Engineer: The target is a GNAT family N-acetyltransferase: MDPRIVIHPPSPDDPHGGRRVHYDSAILGLARGESDLREFLRRAGFPGWEDADLEDPGLFRWEGGGPETWSE

The starting minibinder is: SIFEEFDKKEAALDELAKTAPPEEVIKARIAANAEFAEKLKPLAKKKLEEKGLSKEAKEALEDFLAGGYFMTDRKRDIIREALN

Backbone model:
Amino acid sequence: MDPRIVIHPPSPDDPHGGRRVHYDSAILGLARGESDLREFLRRAGFPGWEDADLEDPGLFRWEGGGPETWSE
Amino acid sequence: SIFEEFDKKEAALDELAKTAPPEEVIKARIAANAEFAEKLKPLAKKKLEEKGLSKEAKEALEDFLAGGYFMTDRKRDIIREALN
Repeated sequence: MDPRIVIHPPSPDDPHGGRRVHYDSAILGLARGESDLREFLRRAGFPGWEDADLEDPGLFRWEGGGPETWSE
Repeated sequence: SIFEEFDKKEAALDELAKTAPPEEVIKARIAANAEFAEKLKPLAKKKLEEKGLSKEAKEALEDFLAGGYFMTDRKRDIIREALN
């Protein structure tokens, strides 16, 4: 079971920090915190965006660090 | 403007969301935002060539070009103002 939302590790190539968020092949955006991530989910129309368990491995794949880390 | 066109598309998608399955709405919103982002990219690149941009406007434009299809509402508003 592969989660479709992937949060990539922070990259030094990003000018002001943050983590890229993907839904399948689509790049949703560059999030700098949990609120940005939830805003991307809201704008994309994901049901339950406000209360989603960000640590649920069935919903999210966190590459590198978990939701406590948003910059290098 | 591309912002007004996008606002109209989002309003139509808000109506679709009332009846359509979530997967359909997600695909449609991603497609609409991707289209908007592709139209905005050349404007953002050209604007970044200007001198005198506020720090806030420069950061928002750079974040947009580095990011994906969606922006936070705050960044979108900053960019809309800067391009006005």

Analyst: All structures and outcomes here are computed, so the verdicts reflect predictions and not measured affinities.

Engineer: What does the first trial, Y69P, do?

Analyst: Predicted binding is essentially unchanged, so the starting design stays the incumbent. The binder's loop residue Tyr69 lies against target Ala26 and makes backbone hydrogen bonds with Ile27 and Leu28. Proline, which has no backbone NH, loses these contacts but rests against Leu28, which may compensate.

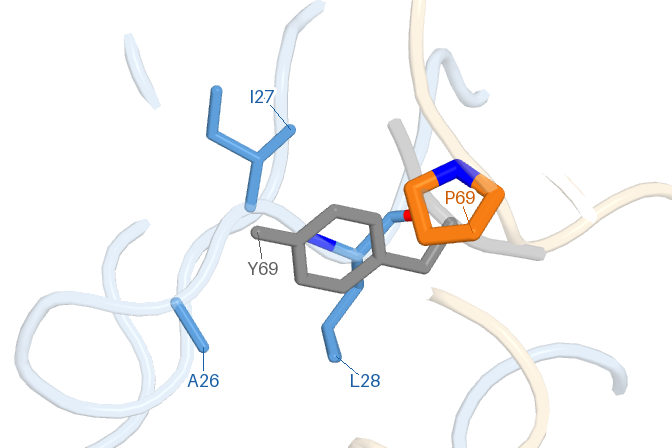
Y69P beside target Ala26, Ile27 and Leu28, with the old side chain gray, the new one orange and target residues blue. Each close-up shows one of several predicted models, with close polar atoms joined by dashes; only those that persist from model to model count as bonds in the text.

Engineer: What about F6L, in the binder's first helix?

Analyst: It is predicted to strengthen binding and is carried forward. Phe6 only grazes target Arg43, and leucine has no lasting contact with the target, so the contacts do not explain the gain.

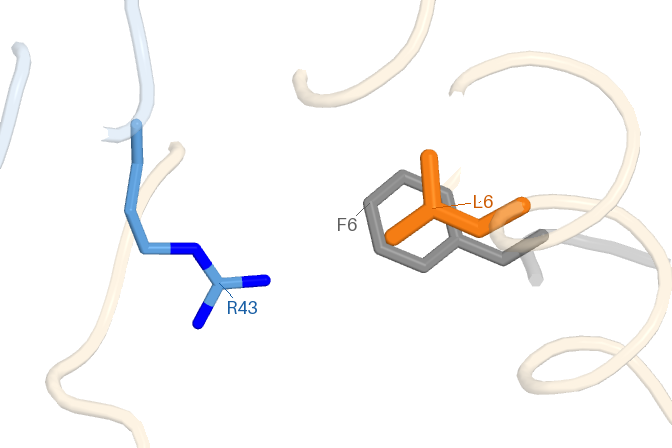
F6L with target Arg43.

Engineer: And E23W/R76K?

Analyst: That pair is predicted to bind worse. Tryptophan in the binder's second helix gives up Glu23's salt bridge to target Arg4 and finds no new partner. Lysine in the fourth helix keeps a positive charge near target Arg43, as Arg76 does. The lost bridge is a plausible cause, though the replacements arrive together.

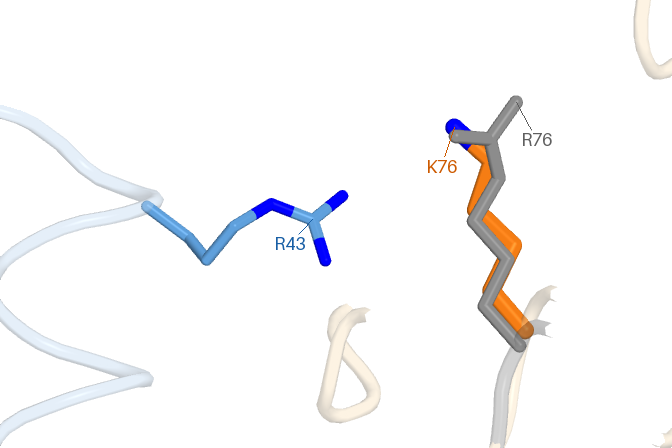
R76K with target Arg43.

Engineer: How does A66G/K75I/R76Y fare?

Analyst: It comes out ahead in the prediction and becomes the incumbent. The binder's Lys75 and Arg76 sit near target Arg32 and Arg43, respectively, and both replacements remove a positive charge. Ile75 makes no persistent contact, Tyr76 brushes Arg43, and Gly66, in the third helix, preserves the backbone hydrogen bond to target Arg20. Reduced repulsion may be the benefit, but no single replacement can take the credit.

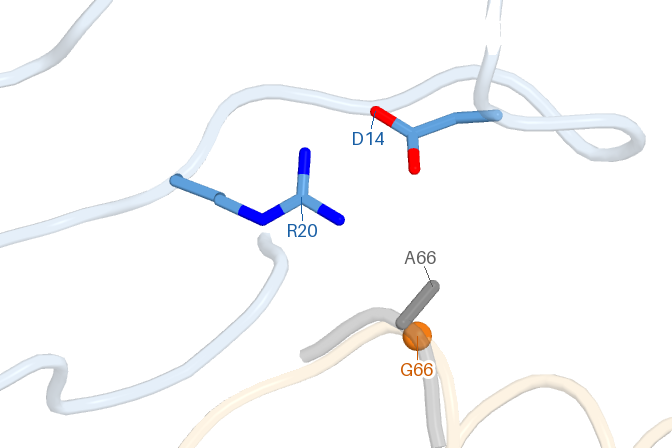
A66G with target Asp14 and Arg20.

Engineer: What happens with R29Y/F70D?

Analyst: This is a far poorer predicted binder, with no reliable placement on the target. In the incumbent, Arg29 of the second helix leans on target Ala44. The loop's Phe70 nestles against target Leu28, Arg43 and Ala44 and shares a backbone hydrogen bond with Leu28. Aspartate probably suits that largely nonpolar spot badly, but either replacement could be responsible.

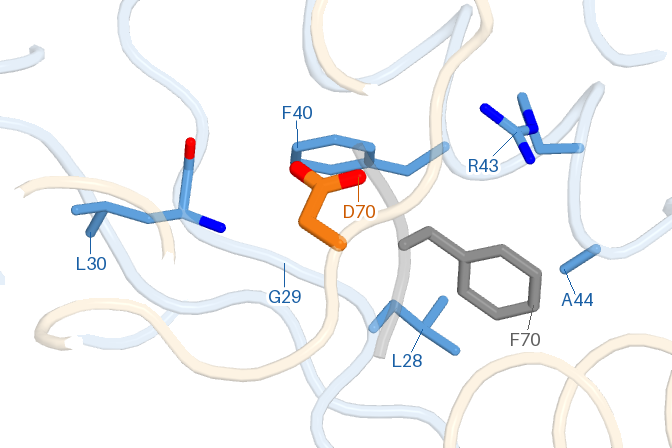
F70D, laid onto the earlier design's pose, with target Leu28, Gly29, Leu30, Phe40, Arg43 and Ala44.

Engineer: And I30E by itself?

Analyst: It is predicted to weaken binding. The binder's Ile30, in the second helix, fits against target Tyr23, Ala26 and Leu28, while glutamate keeps only Ala26. The binder repositions, gaining salt bridges to target Arg42 and Arg43 but losing contacts with Ala44, Gly45 and Pro47. The likely problem is trading a well-fitted hydrocarbon for a charge on a hydrophobic patch.

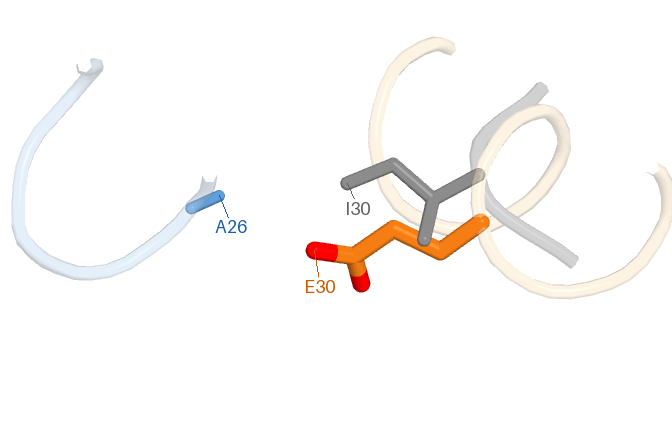
I30E with target Ala26, the old binder laid onto the new pose.

Engineer: What does R29Q do alone?

Analyst: It falls far behind in the prediction. Glutamine still touches target Ala44, but the binder's Tyr69 loses its contact with target Ala26 and its backbone hydrogen bonds to Ile27 and Leu28. New contacts with target Arg43 and His16 do not make up the difference. Arginine may help hold the interface in position, though its own contact does not show how.

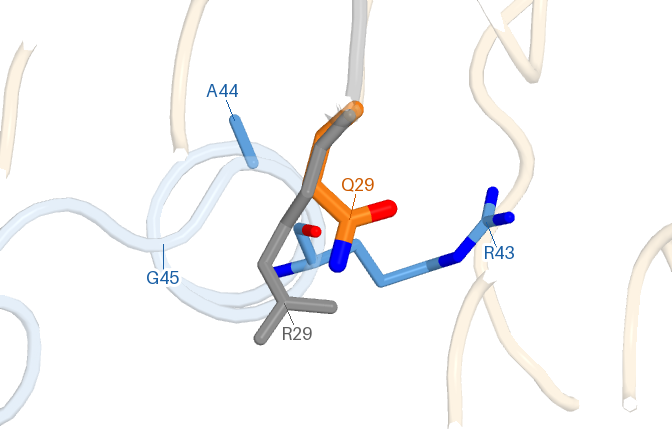
R29Q with target Arg43, Ala44 and Gly45.

Engineer: How about E10K/E62D/Y76F?

Analyst: The combination is predicted to bind much worse. Lys10, in the binder's first helix, puts a positive charge near target Arg43. In the third helix, the shorter Asp62 loses Glu62's hydrogen bond to target His16. Phe76 skims Arg43 just as tyrosine does. The repulsion and the lost bond are both reasonable suspects.

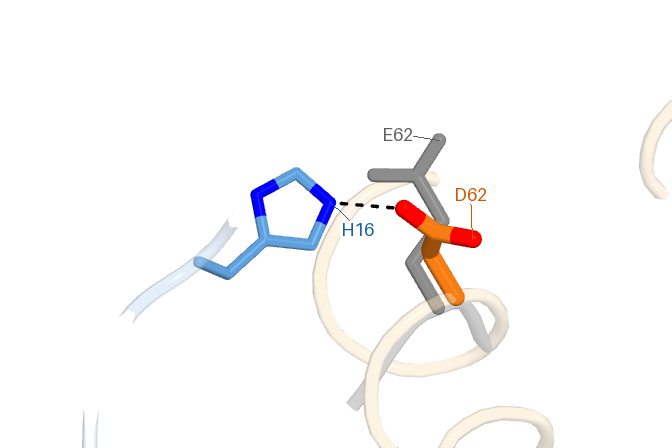
E62D with target His16.

Engineer: What comes of R29M/G68K/F70N?

Analyst: It is predicted to weaken binding severely, and the modelled placement is too uncertain to read new contacts. The binder loses Arg29 beside target Ala44 and the Phe70 ring beside target Leu28. Lysine also adds bulk at loop residue Gly68, which skirts the target strand from Ile27 to Leu30. Their effects cannot be separated.

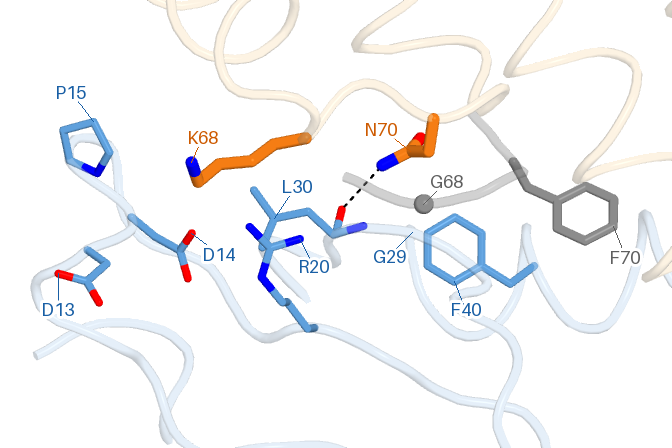
F70N and G68K with target Asp13, Asp14, Pro15, Arg20, Gly29, Leu30 and Phe40.

Engineer: And E23D/R29L?

Analyst: Again, a much poorer predicted binder. Asp23 keeps the salt bridge to target Arg4 and a hydrogen bond to Tyr23, but sits near the target's negative Asp24. Leu29 touches target Arg43 as well as Ala44. The binder shifts, losing contacts with target Gly45 and Pro47, and its Ile30 leaves Tyr23. Together with R29Q, this suggests that touching Ala44 is not enough to substitute for arginine.

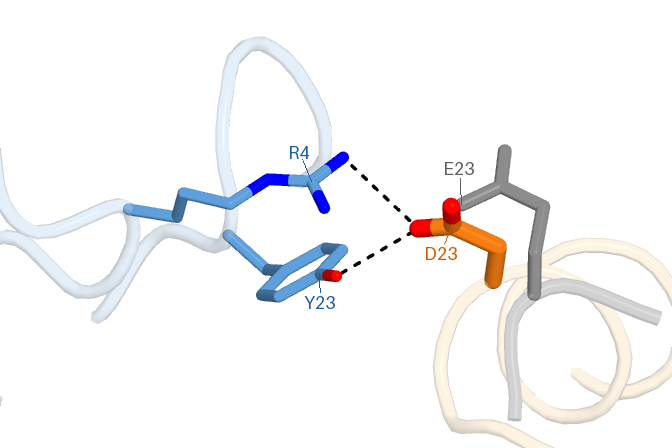
E23D with target Arg4 and Tyr23, the old binder laid onto the new pose.

Engineer: What about N33T/Y69P?

Analyst: This pair is predicted to bind better and is the new incumbent. Asn33, in the second helix, has only a glancing contact with target Arg43, and threonine has none that persists. Pro69 gives up tyrosine's backbone hydrogen bonds but stays against target Ile27. Meanwhile the binder's Phe70 gains contact with target Phe40, and its Glu10 forms a salt bridge to Arg43, which may explain the improvement. Y69P alone was neutral in the starting design, but N33T has no solo trial, so the credit stays with the pair.

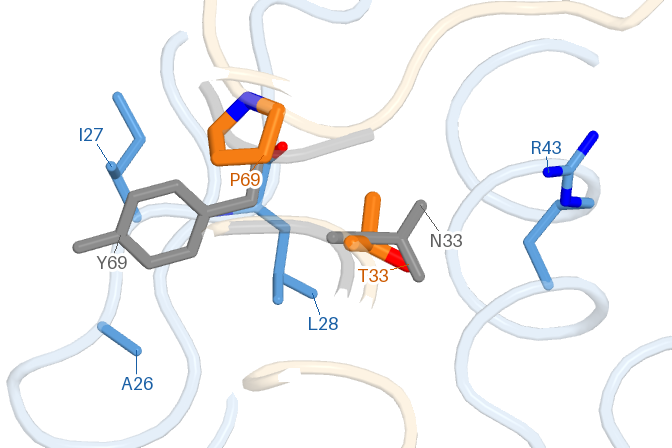
Y69P and N33T with target Ala26, Ile27, Leu28 and Arg43.

Engineer: How does I30V/P69L/T72H compare?

Analyst: It comes out far behind in the prediction. The smaller Val30 loses target Tyr23 and scarcely reaches Leu28. In the loop, Leu69 touches target Leu30 in place of Ile27, and His72 keeps Thr72's contact with target Glu39 while exchanging Asp36 for Phe40. The binder's Phe70 loses target Phe40, Arg43 and its backbone bond to Leu28, suggesting that the loop is seated less well.

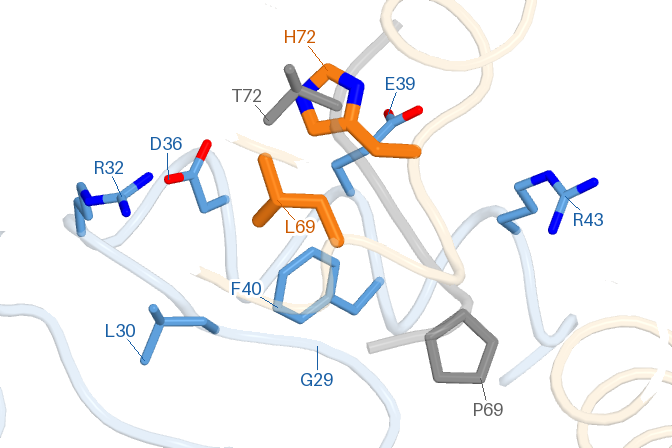
T72H and P69L with target Gly29, Leu30, Arg32, Asp36, Glu39, Phe40 and Arg43.

Engineer: And I26M/I30Y/G66D?

Analyst: That set is predicted to weaken binding. Met26, in the second helix, retains isoleucine's contacts with target Tyr23, Gly45 and Phe46. Tyr30 keeps target Leu28 and gains Ala26 and a hydrogen bond to the Ile27 backbone, but loses Tyr23. Asp66 adds a salt bridge to target Arg20 while approaching the negative Asp14. Altered packing or repulsion may outweigh the new bonds.

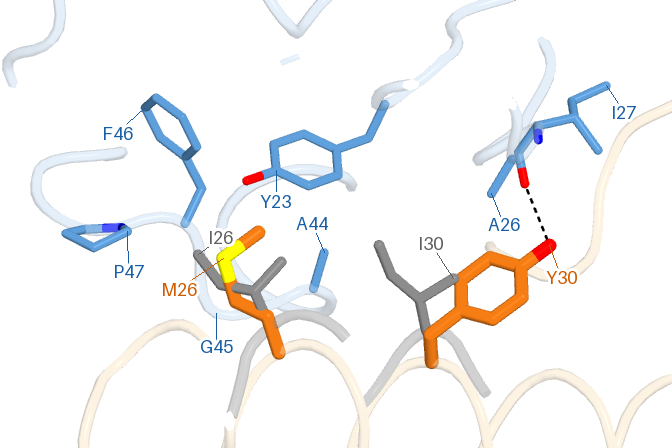
I26M and I30Y with target Tyr23, Ala26, Ile27, Ala44, Gly45, Phe46 and Pro47.

Engineer: What does I30A do?

Analyst: It is predicted to bind far worse. Alanine reaches neither target Tyr23 nor Leu28, and the binder's Pro22 and Ile26 lose target Pro47 and Gly45, respectively. Since this replacement adds no charge, it suggests that isoleucine's size and fit matter in their own right.

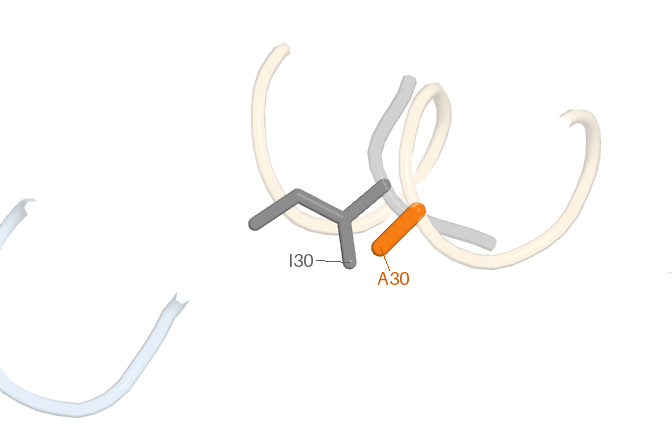
I30A, with the old binder laid onto the new pose and no target residue close enough to draw.

Engineer: What is the verdict on G66Y/F70S/D73E?

Analyst: A far poorer predicted binder. Tyr66 adds hydrogen bonds to target Asp14 and the Asp13 backbone. Ser70 keeps the backbone bond to target Leu28 and touches Phe40, but lacks the ring's packing against Leu28, Arg43 and Ala44. In the fourth helix, Asp73 forms salt bridges with target Arg42 and Arg43, whereas glutamate keeps only Arg42. Those losses probably outweigh the added hydrogen bonds.

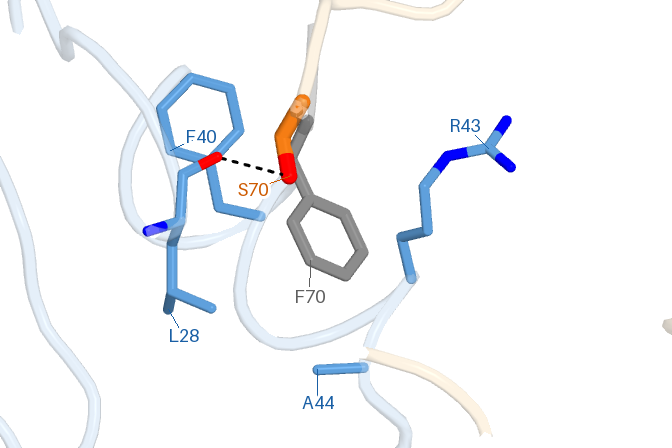
F70S with target Leu28, Phe40, Arg43 and Ala44.

Engineer: And F70I/M71F?

Analyst: It lands well behind in the prediction, a large loss. Ile70 gives up the backbone bond to target Leu28 and the packing against Leu28, Phe40 and Ala44, merely brushing Arg43. Its loop neighbor Phe71 makes only marginal contact, much like Met71. Hydrophobicity alone seems insufficient at position 70, although the other replacement may contribute.

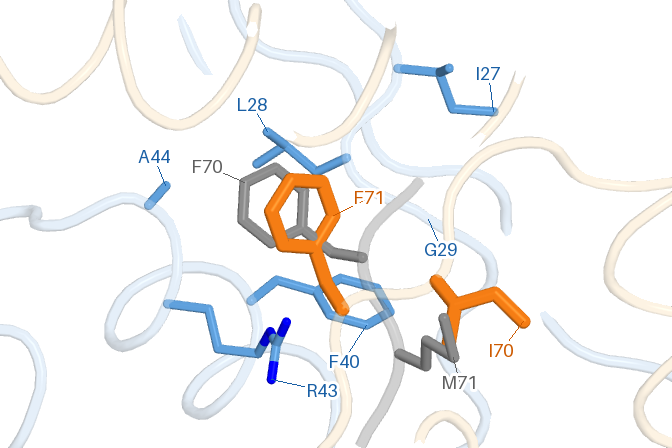
F70I and M71F with target Ile27, Leu28, Gly29, Phe40, Arg43 and Ala44.

Engineer: Which design is best overall?

Analyst: The incumbent, carrying F6L/N33T/A66G/Y69P/K75I/R76Y. It is predicted to bind far better than the start, with a confidently modelled interface.

Its sequence is: SIFEELDKKEAALDELAKTAPPEEVIKARIAATAEFAEKLKPLAKKKLEEKGLSKEAKEALEDFLGGGPFMTDRIYDIIREALN

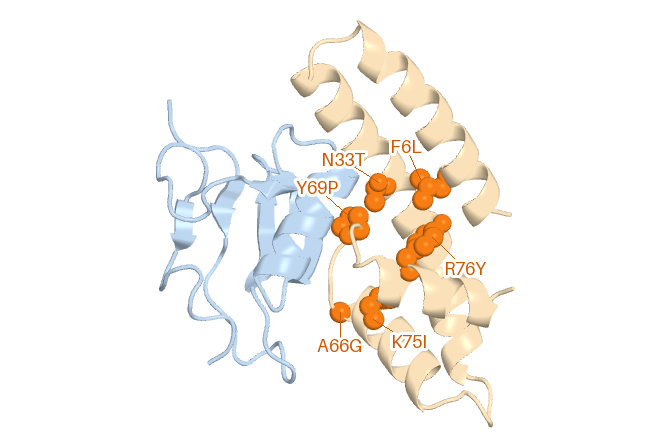
The whole final complex, with the target pale blue, the binder pale orange and side chains that differ from the start as orange spheres.

Engineer: So what does this target want from a binder?

Analyst: The predictions favor a hydrophobic center built from the binder's second helix and loop. Ile30 covers target Tyr23 and Leu28, and Ile26 meets Tyr23, Gly45 and Phe46. Phe70 sets its ring among target Leu28, Phe40, Arg43 and Ala44 while bonding to the Leu28 backbone. Arg29 is favored beside target Ala44, for reasons the contacts leave unclear. Single replacements support keeping Ile30 and Arg29, while the case for Phe70 rests on combinations.

Around that center, the predictions favor acidic side chains facing the target's arginines: Glu10 with Arg43, Glu23 with Arg4, Asp63 with Arg32, and Asp73 with Arg42 and Arg43. Uncharged residues at binder positions 75 and 76 fit the same picture, and position 69 accepts tyrosine or proline.

The predictions argue against shrinking or charging Ile30, replacing Arg29 or Phe70, and adding positive charge near target Arg43. Extra hydrogen bonds and salt bridges do not rescue predicted binding in the trials where the central packing is disturbed.